# Binder substitutions against a bacterial ABC transporter domain-containing protein

The target, a bacterial ABC transporter domain-containing protein: MLPFRRKIGFVFQEGALFDSMTVGENVAYRLREDRVAEEEIESRVLEVLRFVELEHTVDMLPSELSGGMKRRVSIARALINQPTIVLYDSPTAGLDPVTSQTIIRLILRLRDVYGVTALLATHRLQDGFALANFHFDPETKRVVPNSQNGNGAAATNAARTRFLVYRDGGIYFEGEPGEIACSEDPYLKRFLT

The starting binder: RRFINILLNIDGNTIIVVVDIDSDDPEARRRLAERVYEKLAPYVPEDRREDLREIIRWVLRNY

Predicted starting complex, target first:
Amino acid sequence: MLPFRRKIGFVFQEGALFDSMTVGENVAYRLREDRVAEEEIESRVLEVLRFVELEHTVDMLPSELSGGMKRRVSIARALINQPTIVLYDSPTAGLDPVTSQTIIRLILRLRDVYGVTALLATHRLQDGFALANFHFDPETKRVVPNSQNGNGAAATNAARTRFLVYRDGGIYFEGEPGEIACSEDPYLKRFLT
Amino acid sequence: RRFINILLNIDGNTIIVVVDIDSDDPEARRRLAERVYEKLAPYVPEDRREDLREIIRWVLRNY
């Protein structure tokens, strides 16, 4: 018998909310399958909705939400079981730039403040660079660069960033992002533009 | 002809994986997912590795 198993959080591109259920019912779904007491469900649902700043939507239907709000509800649903790893499937797809920044900020906050491992699947390499080159500053509540810009402390994050390219089922390149930036290989240059 | 970017971020490590998806064959994608998993597994604690494997399989099956 497994003594304890952490659950994977999934944030799907389209939100994948049940249209016939309220926000609260969507977020609570897995807890109800597990027969958690209703008082505990209500408390946990409001807590994760507060985290995504949507507690006021608990009785709304998904059709009443913007795309960015649906994405944040989907994040809250993914968090209800207290996962240590979350997959974000194309988390900024179809969103305007301002809303996309809000979603990235939330992902960074989960990573940097709550220790949640982030795995992104995306066609937008820029979102990957946001996670690689930026962090959430809990004092200012803003996304800030990992570089020496701003405070002069040497950051080692660039040395901890690895880039892997798979082609034809195998590794084509492995190294630091700077090695790709200086590469003369036409194939690798495609990823920089 | 699709590229999918998989980014794993844990404990200050960032691993960006670009996959040039050149086959719709499910078995080829499953083998690729296992190879990507094997490369990424050392970066995560042992108790999260099976979860990581399932996520990578899902991504490469669905893209």
């Amino acid at each position: 018998m497994l003594p304890f198993r952490r659950k994977i959080g999934f944030v799907f591109q389209e939100g994948a909310l049940f249209d016939s259920m309220t926000v609260g019912e969507n977020v609570a779904y897995r807890l109800r399958e597990d027969r958690v007491a209703e008082e505990e469900i209500e408390s946990r649902v409001l807590e994760v909705l507060r985290f995504v700043e949507l507690e006021h939507t608990v009785d709304m239907l998904p059709s009443e939400l913007s795309g960015g709000m649906k994405r944040r509800v989907s994040i809250a649903r993914a968090l209800i079981n207290q996962p240590t790893i979350v997959l974000y499937d194309s988390p900024t797809a179809g969103l305007d730039p301002v809303t996309s920044q809000t979603i990235i900020r939330l992902i960074l906050r989960l990573r940097d403040v709550y220790g949640v491992t982030a795995l992104l699947a995306t066609h937008r390499l820029q979102d990957g660079f946001a996670l690689a080159n930026f962090h959430f500053d809990p004092e200012t509540k803003r996304v800030v660069p990992n570089s020496q810009n701003g405070n002069g402390a040497a950051a080692t994050n660039a040395a901890r960033t690895r880039f892997l390219v798979y082609r034809d089922g195998g590794i084509y390149f492995e190294g630091e992002p700077g090695e790709i930036a200086c590469s003369e290989d036409p194939y690798l240059k495609r990823f920089l533009t | 002809r699709r590229f999918i970017n998989i980014l794993l971020n844990i404990d200050g490590n960032t691993i960006i994986v670009v996959v040039d998806i050149d086959s719709d064959d499910p078995e080829a994608r499953r083998r690729l997912a296992e190879r990507v998993y094997e490369k990424l597994a050392p970066y995560v604690p042992e108790d999260r590795r099976e979860d990581l494997r399932e996520i990578i399989r899902w991504v490469l099956r669905n893209y």

All structures and binding changes here are computed predictions, unconfirmed by measurement.

## 1. N13F

Binder N13, on the second strand, only grazes target R160. Does N13F weaken binding?

No, predicted binding looks about the same. The ring rests against R160, but binder I4 and I15 lose some packing, which may offset the gain. The starting design remains the template, the best design so far.

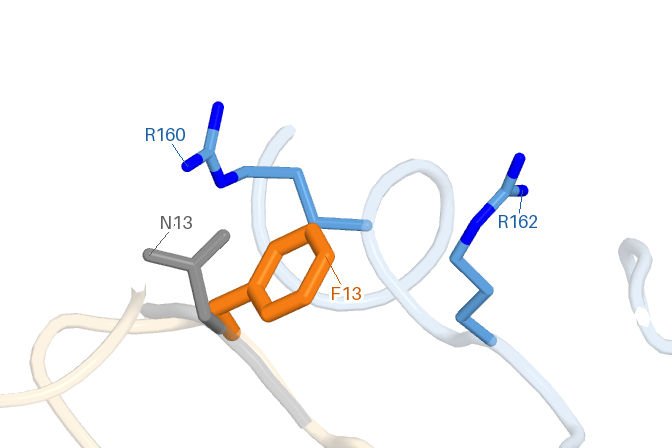
N13F beside target R160 and R162, with the old side chain gray, the new one orange and target residues blue. In every panel, a dashed line is a polar contact in that particular model; the discussion ignores those that don't recur across predictions.

## 2. Y63S

Y63, the binder's last residue, hydrogen-bonds to target D89 and S90 and packs against D89, A121 and H123. How does Y63S affect binding?

Predicted binding is impaired. Serine makes no lasting target contact. It keeps a hydroxyl but probably lacks the reach and packing surface of the ring.

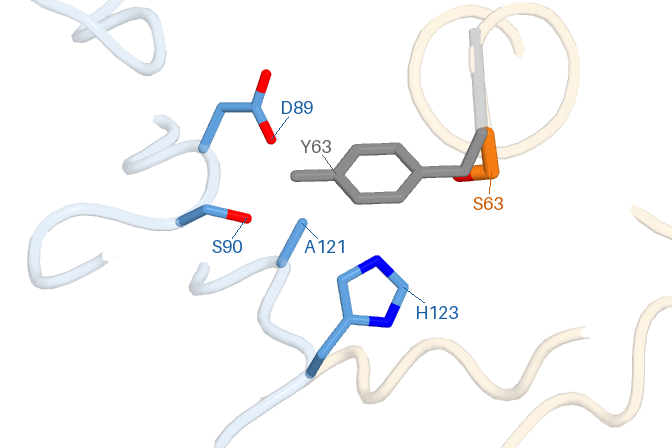
Y63S with target D89, S90, A121 and H123.

## 3. D20L

Binder D20, on the second strand, pairs its backbone with target Y166 and hydrogen-bonds to Y187. Could D20L cost the binder some grip?

Yes, the modelled grip loosens. The backbone pairing survives, but leucine's nonpolar side chain cannot bond to Y187, a likely cause of the decline.

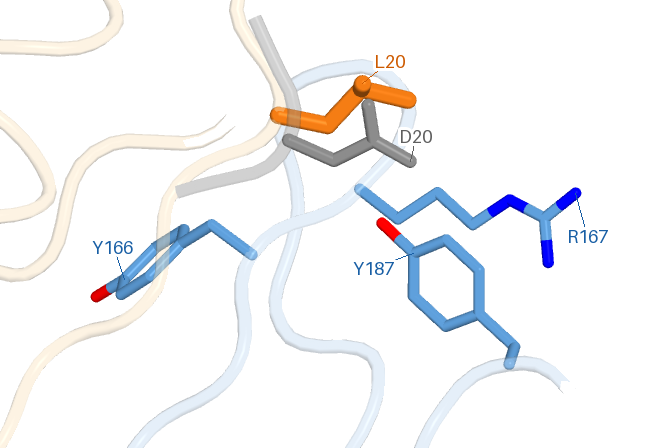
D20L with target Y166, R167 and Y187.

## 4. N9S

On the binder's first strand, N9 hydrogen-bonds to and leans on target R111, while its backbone pairs with A118. Does N9S compromise binding?

It doesn't; it strengthens predicted binding. Serine keeps those hydrogen bonds and exchanges packing on R111 for packing on target L131. A smaller polar group seems to fit better here. This candidate becomes the template.

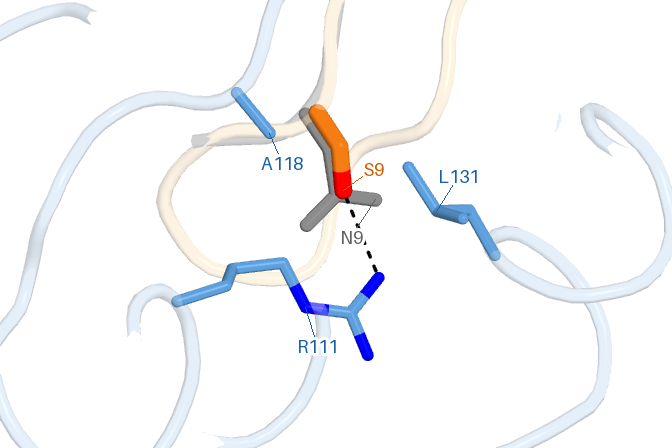
N9S with target R111, A118 and L131.

## 5. I6E

Binder I6, also on the first strand, lies against target L119. Would dropping I6E from the panel mean missing a better binder?

No, predicted binding declines sharply. The candidate finds no reliable bound arrangement. Placing a charge against a hydrophobic surface is probably costly.

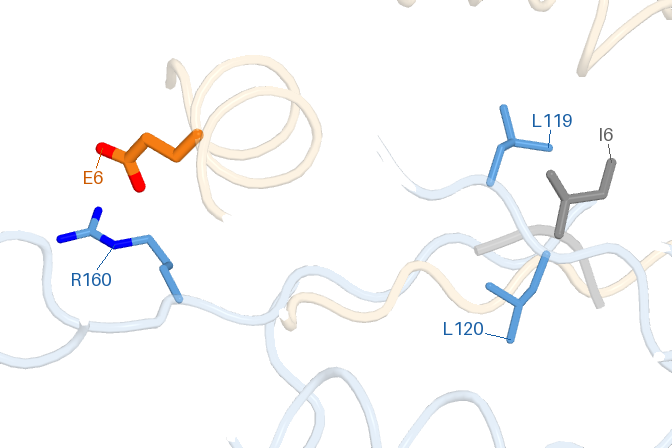
I6E laid onto the earlier design's pose, with target L119, L120 and R160.

## 6. L32F

L32, in the binder's first helix, packs against target Y166 and G169. Is L32F worth pursuing for binding?

No, it is predicted to bind far worse. Phenylalanine touches target D168 and G169 but loses Y166, and contacts shift along the binder's strands. The rigid ring may fit this space poorly.

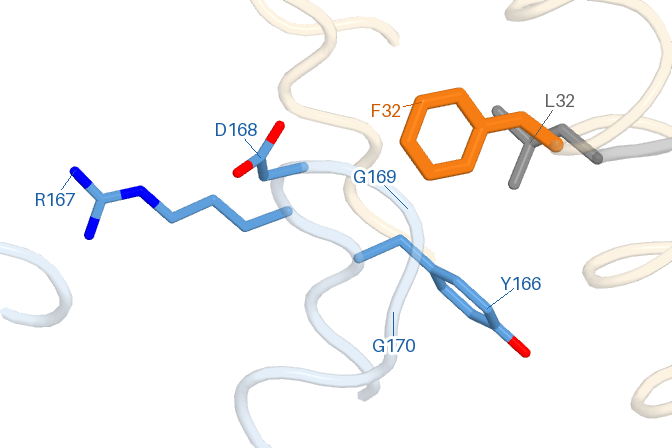
L32F with target Y166 through G170.

## 7. V59P

Binder V59, in the second helix, sits against target L87 and A121. Does V59P weaken binding?

Yes, predicted binding falls steeply. Proline retains both partners, but binder W58 and Y63 lose their packing on target D89, and Y63 loses its bond to S90. Proline cannot donate a backbone hydrogen bond, so it probably distorts the end of the helix.

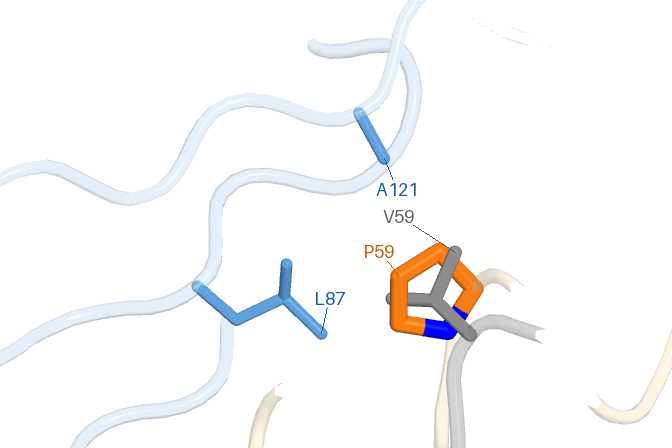
V59P with target L87 and A121.

## 8. V19P

Binder V19, on the second strand, has only glancing contact with target Y166. What does V19P do to binding?

It severely impairs predicted binding, and no dependable pose emerges. Proline likely disrupts the strand where its neighbours, binder V18 and D20, pair with the target's backbone.

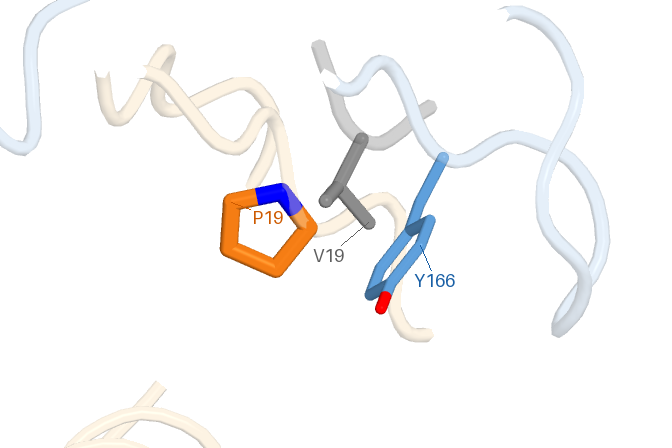
V19P with target Y166.

## 9. F3M

On the binder's first strand, F3 packs against target Y187, R190 and F191, and its backbone hydrogen-bonds to H123. Could F3M loosen the binder's grip?

No, the predicted grip stays much as before. Methionine gives up R190 but keeps the rest, while binder D51 gains a salt bridge to target R6. A flexible hydrophobic chain appears adequate here. The template keeps F3.

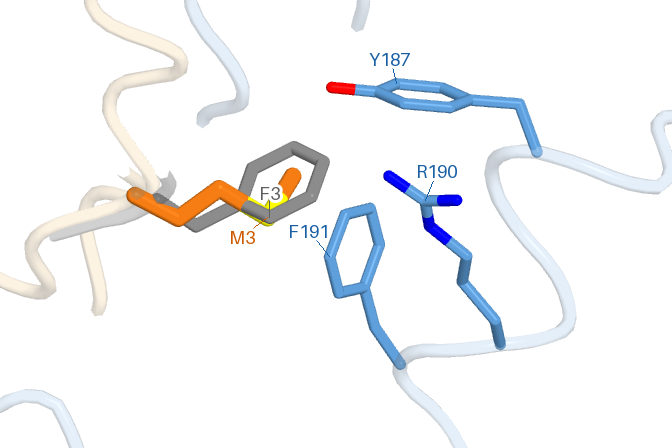
F3M with target Y187, R190 and F191.

## 10. V36A

Binder V36, in the first helix, rests on target Y166. Is binding compromised by V36A?

Yes, predicted binding is badly compromised, with no convincing placement on the target. Alanine may leave a gap against Y166 or within the binder's own core.

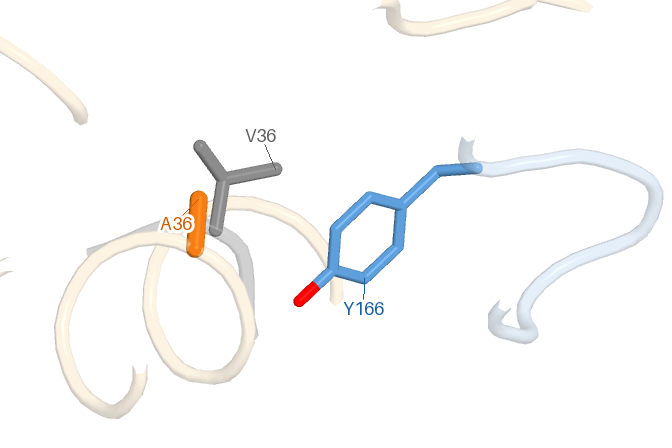
V36A with target Y166.

## 11. L32Y

The template still has L32 against target Y166 and G169. Would passing over L32Y mean missing a better binder?

No, predicted binding declines. Tyrosine keeps both contacts and hydrogen-bonds to the backbone of target D168 and G169, which may explain why it fares less badly than phenylalanine. Both rings cost binder I4 and I6 their packing on the target, suggesting that bulk here shifts the interface.

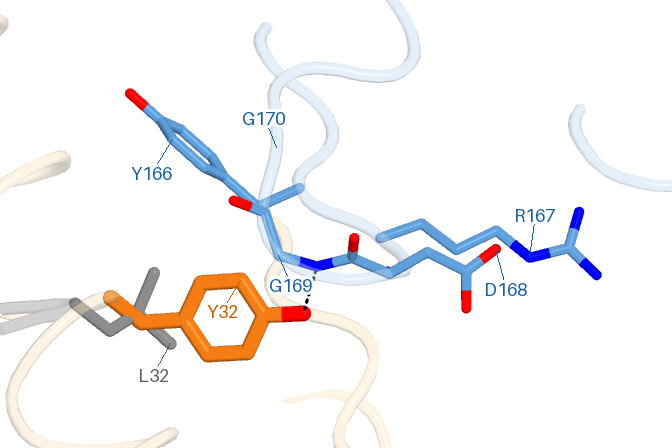
L32Y with target Y166 through G170.

## 12. V18I

Binder V18 packs against target F163 and F191, and its backbone pairs with L164 and Y166. Does V18I merit pursuing for binding?

Yes, it is predicted to bind better. Isoleucine keeps these contacts and also reaches target V165. Its extra carbon probably fills the hydrophobic pocket more fully, while its branched shape still suits a strand. The template now carries N9S+V18I.

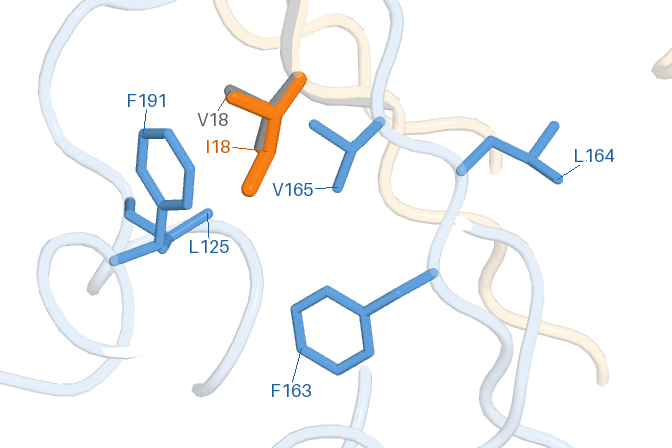
V18I with target L125, F163, L164, V165 and F191.

## 13. Y63D

Binder Y63 still bonds to target D89 and S90 and packs beside A121 and H123. Does Y63D weaken binding?

Yes, and the predicted loss is large. Like serine, aspartate holds no stable target contact. Repulsion from target D89 may explain the steeper drop.

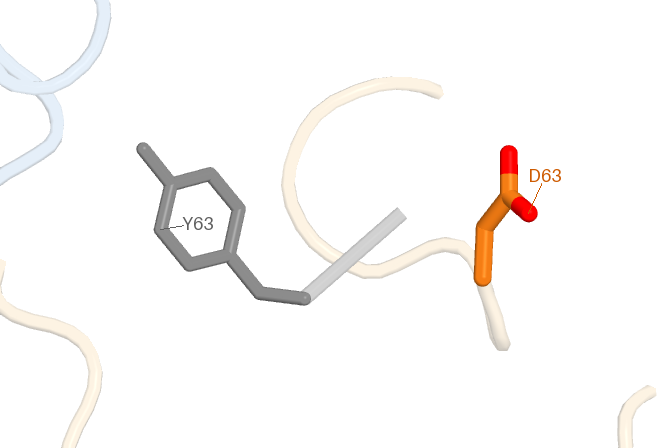
Y63D, with the old binder laid onto the new pose and no target residue near enough to draw.

## 14. I16R

On the binder's second strand, I16 packs against target F129 and F163 and pairs with the backbone of R162 and L164. How does binding respond to I16R?

Predicted binding is essentially unchanged. Arginine loses F129 but keeps the rest, touches target G128 and A132, and hydrogen-bonds to the F191 backbone. Its long stem may stand in for isoleucine. The template retains I16.

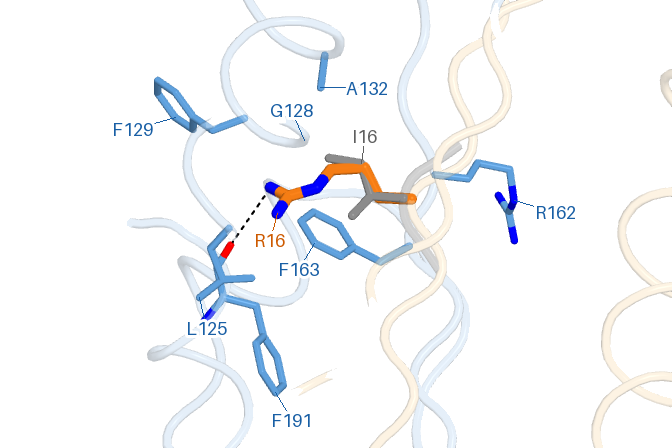
I16R with target residues including G128, F129, A132, F163 and F191.

## 15. G12D

G12, in the loop between the binder's strands, merely brushes target R160. Could G12D cost some grip?

No, the computed grip is about the same. Aspartate forms a salt bridge with R160 and packs against target T156 and N157. Giving up bound water and glycine's flexibility may cancel the benefit. G12 stays.

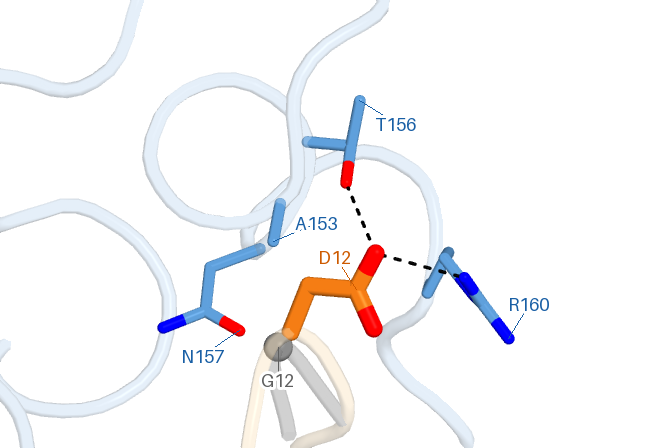
G12D with target A153, T156, N157 and R160.

## 16. E50D

Binder E50, in the second helix, hardly meets target R6. Does E50D compromise binding?

No, predicted binding is intact. Aspartate keeps the charge and the same marginal contact, so this position probably contributes little. The substitution is not carried forward.

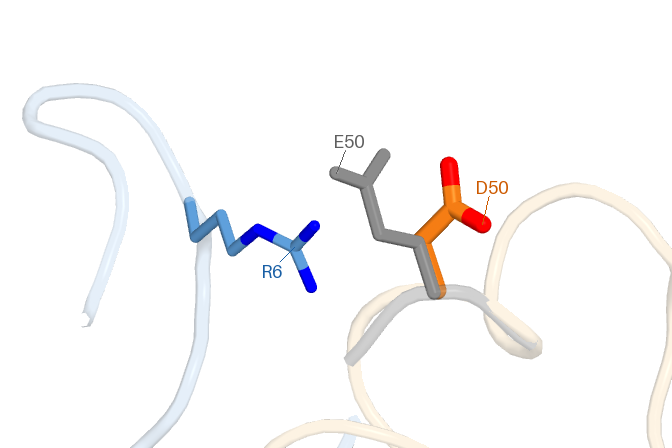
E50D with target R6.

## 17. K39H

In the binder's first helix, K39 packs against target L164 and forms a salt bridge with E174. Would leaving out K39H mean missing a better binder?

No, it is predicted to bind about the same. Histidine keeps the packing and hydrogen-bonds to E174, apparently an adequate replacement for the salt bridge. The template keeps K39.

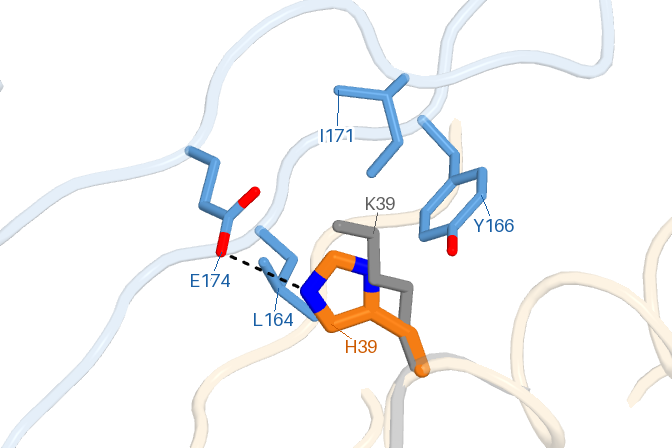
K39H with target L164, Y166, I171 and E174.

## 18. I55M

Binder I55, in the second helix, sits among target I8, I85, L87 and L119. Is I55M worth pursuing?

Yes, predicted binding improves. Methionine keeps these partners and adds target V86, while binder L7 gains packing on target T122, D127 and L131. The longer, flexible side chain likely settles better into this hydrophobic patch. This candidate becomes the template.

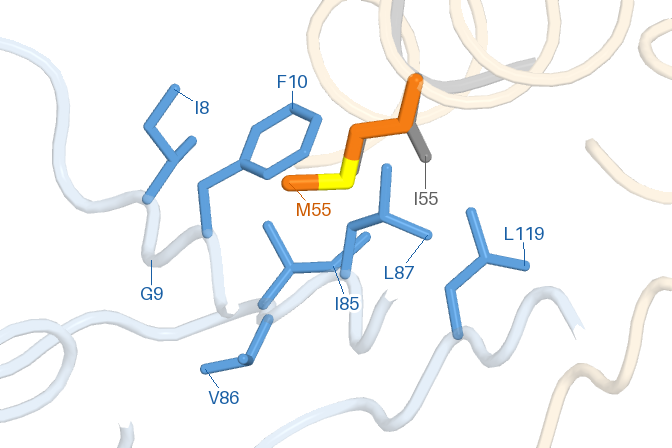
I55M with target residues including I8, I85, V86, L87 and L119.

## What the predictions favor

The best design carries N9S+V18I+I55M and is predicted to bind far better than the start, with a confidently modelled interface.

Its sequence: RRFINILLSIDGNTIIVIVDIDSDDPEARRRLAERVYEKLAPYVPEDRREDLREMIRWVLRNY

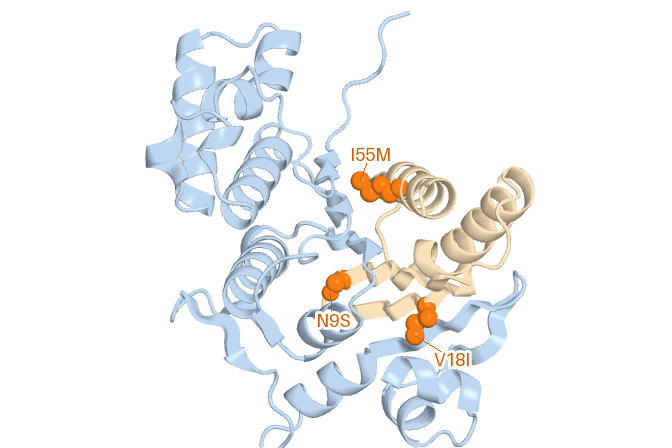
The final complex, with the target pale blue, the binder pale orange and side chains that differ from the start as orange spheres.

The predictions favor a binder whose first strand pairs with target A118, L120 and T122, and whose second pairs with R160, R162, L164 and Y166. Hydrophobic side chains should fit closely around this framework: binder I6 against target L119, I18 against F163, V165 and F191, and M55 against the patch around I85 and L87. Target Y166 appears to suit the medium-sized aliphatic side chains of binder L32 and V36.

The favored polar contacts are a small serine at binder position 9 for target R111, aspartate at 20 for Y187, and tyrosine at 63 for D89 and S90. Binder positions 3, 12, 13, 16, 39 and 50 tolerate the substitutions tried, without predicted gain.

In the binder, the predictions argue against proline at 19 or 59, a negative charge at 6, aromatic rings at 32, alanine at 36, leucine at 20 and short side chains at 63. They reward modest adjustments in size that preserve existing contacts, whereas a new hydrogen bond or salt bridge is not enough by itself.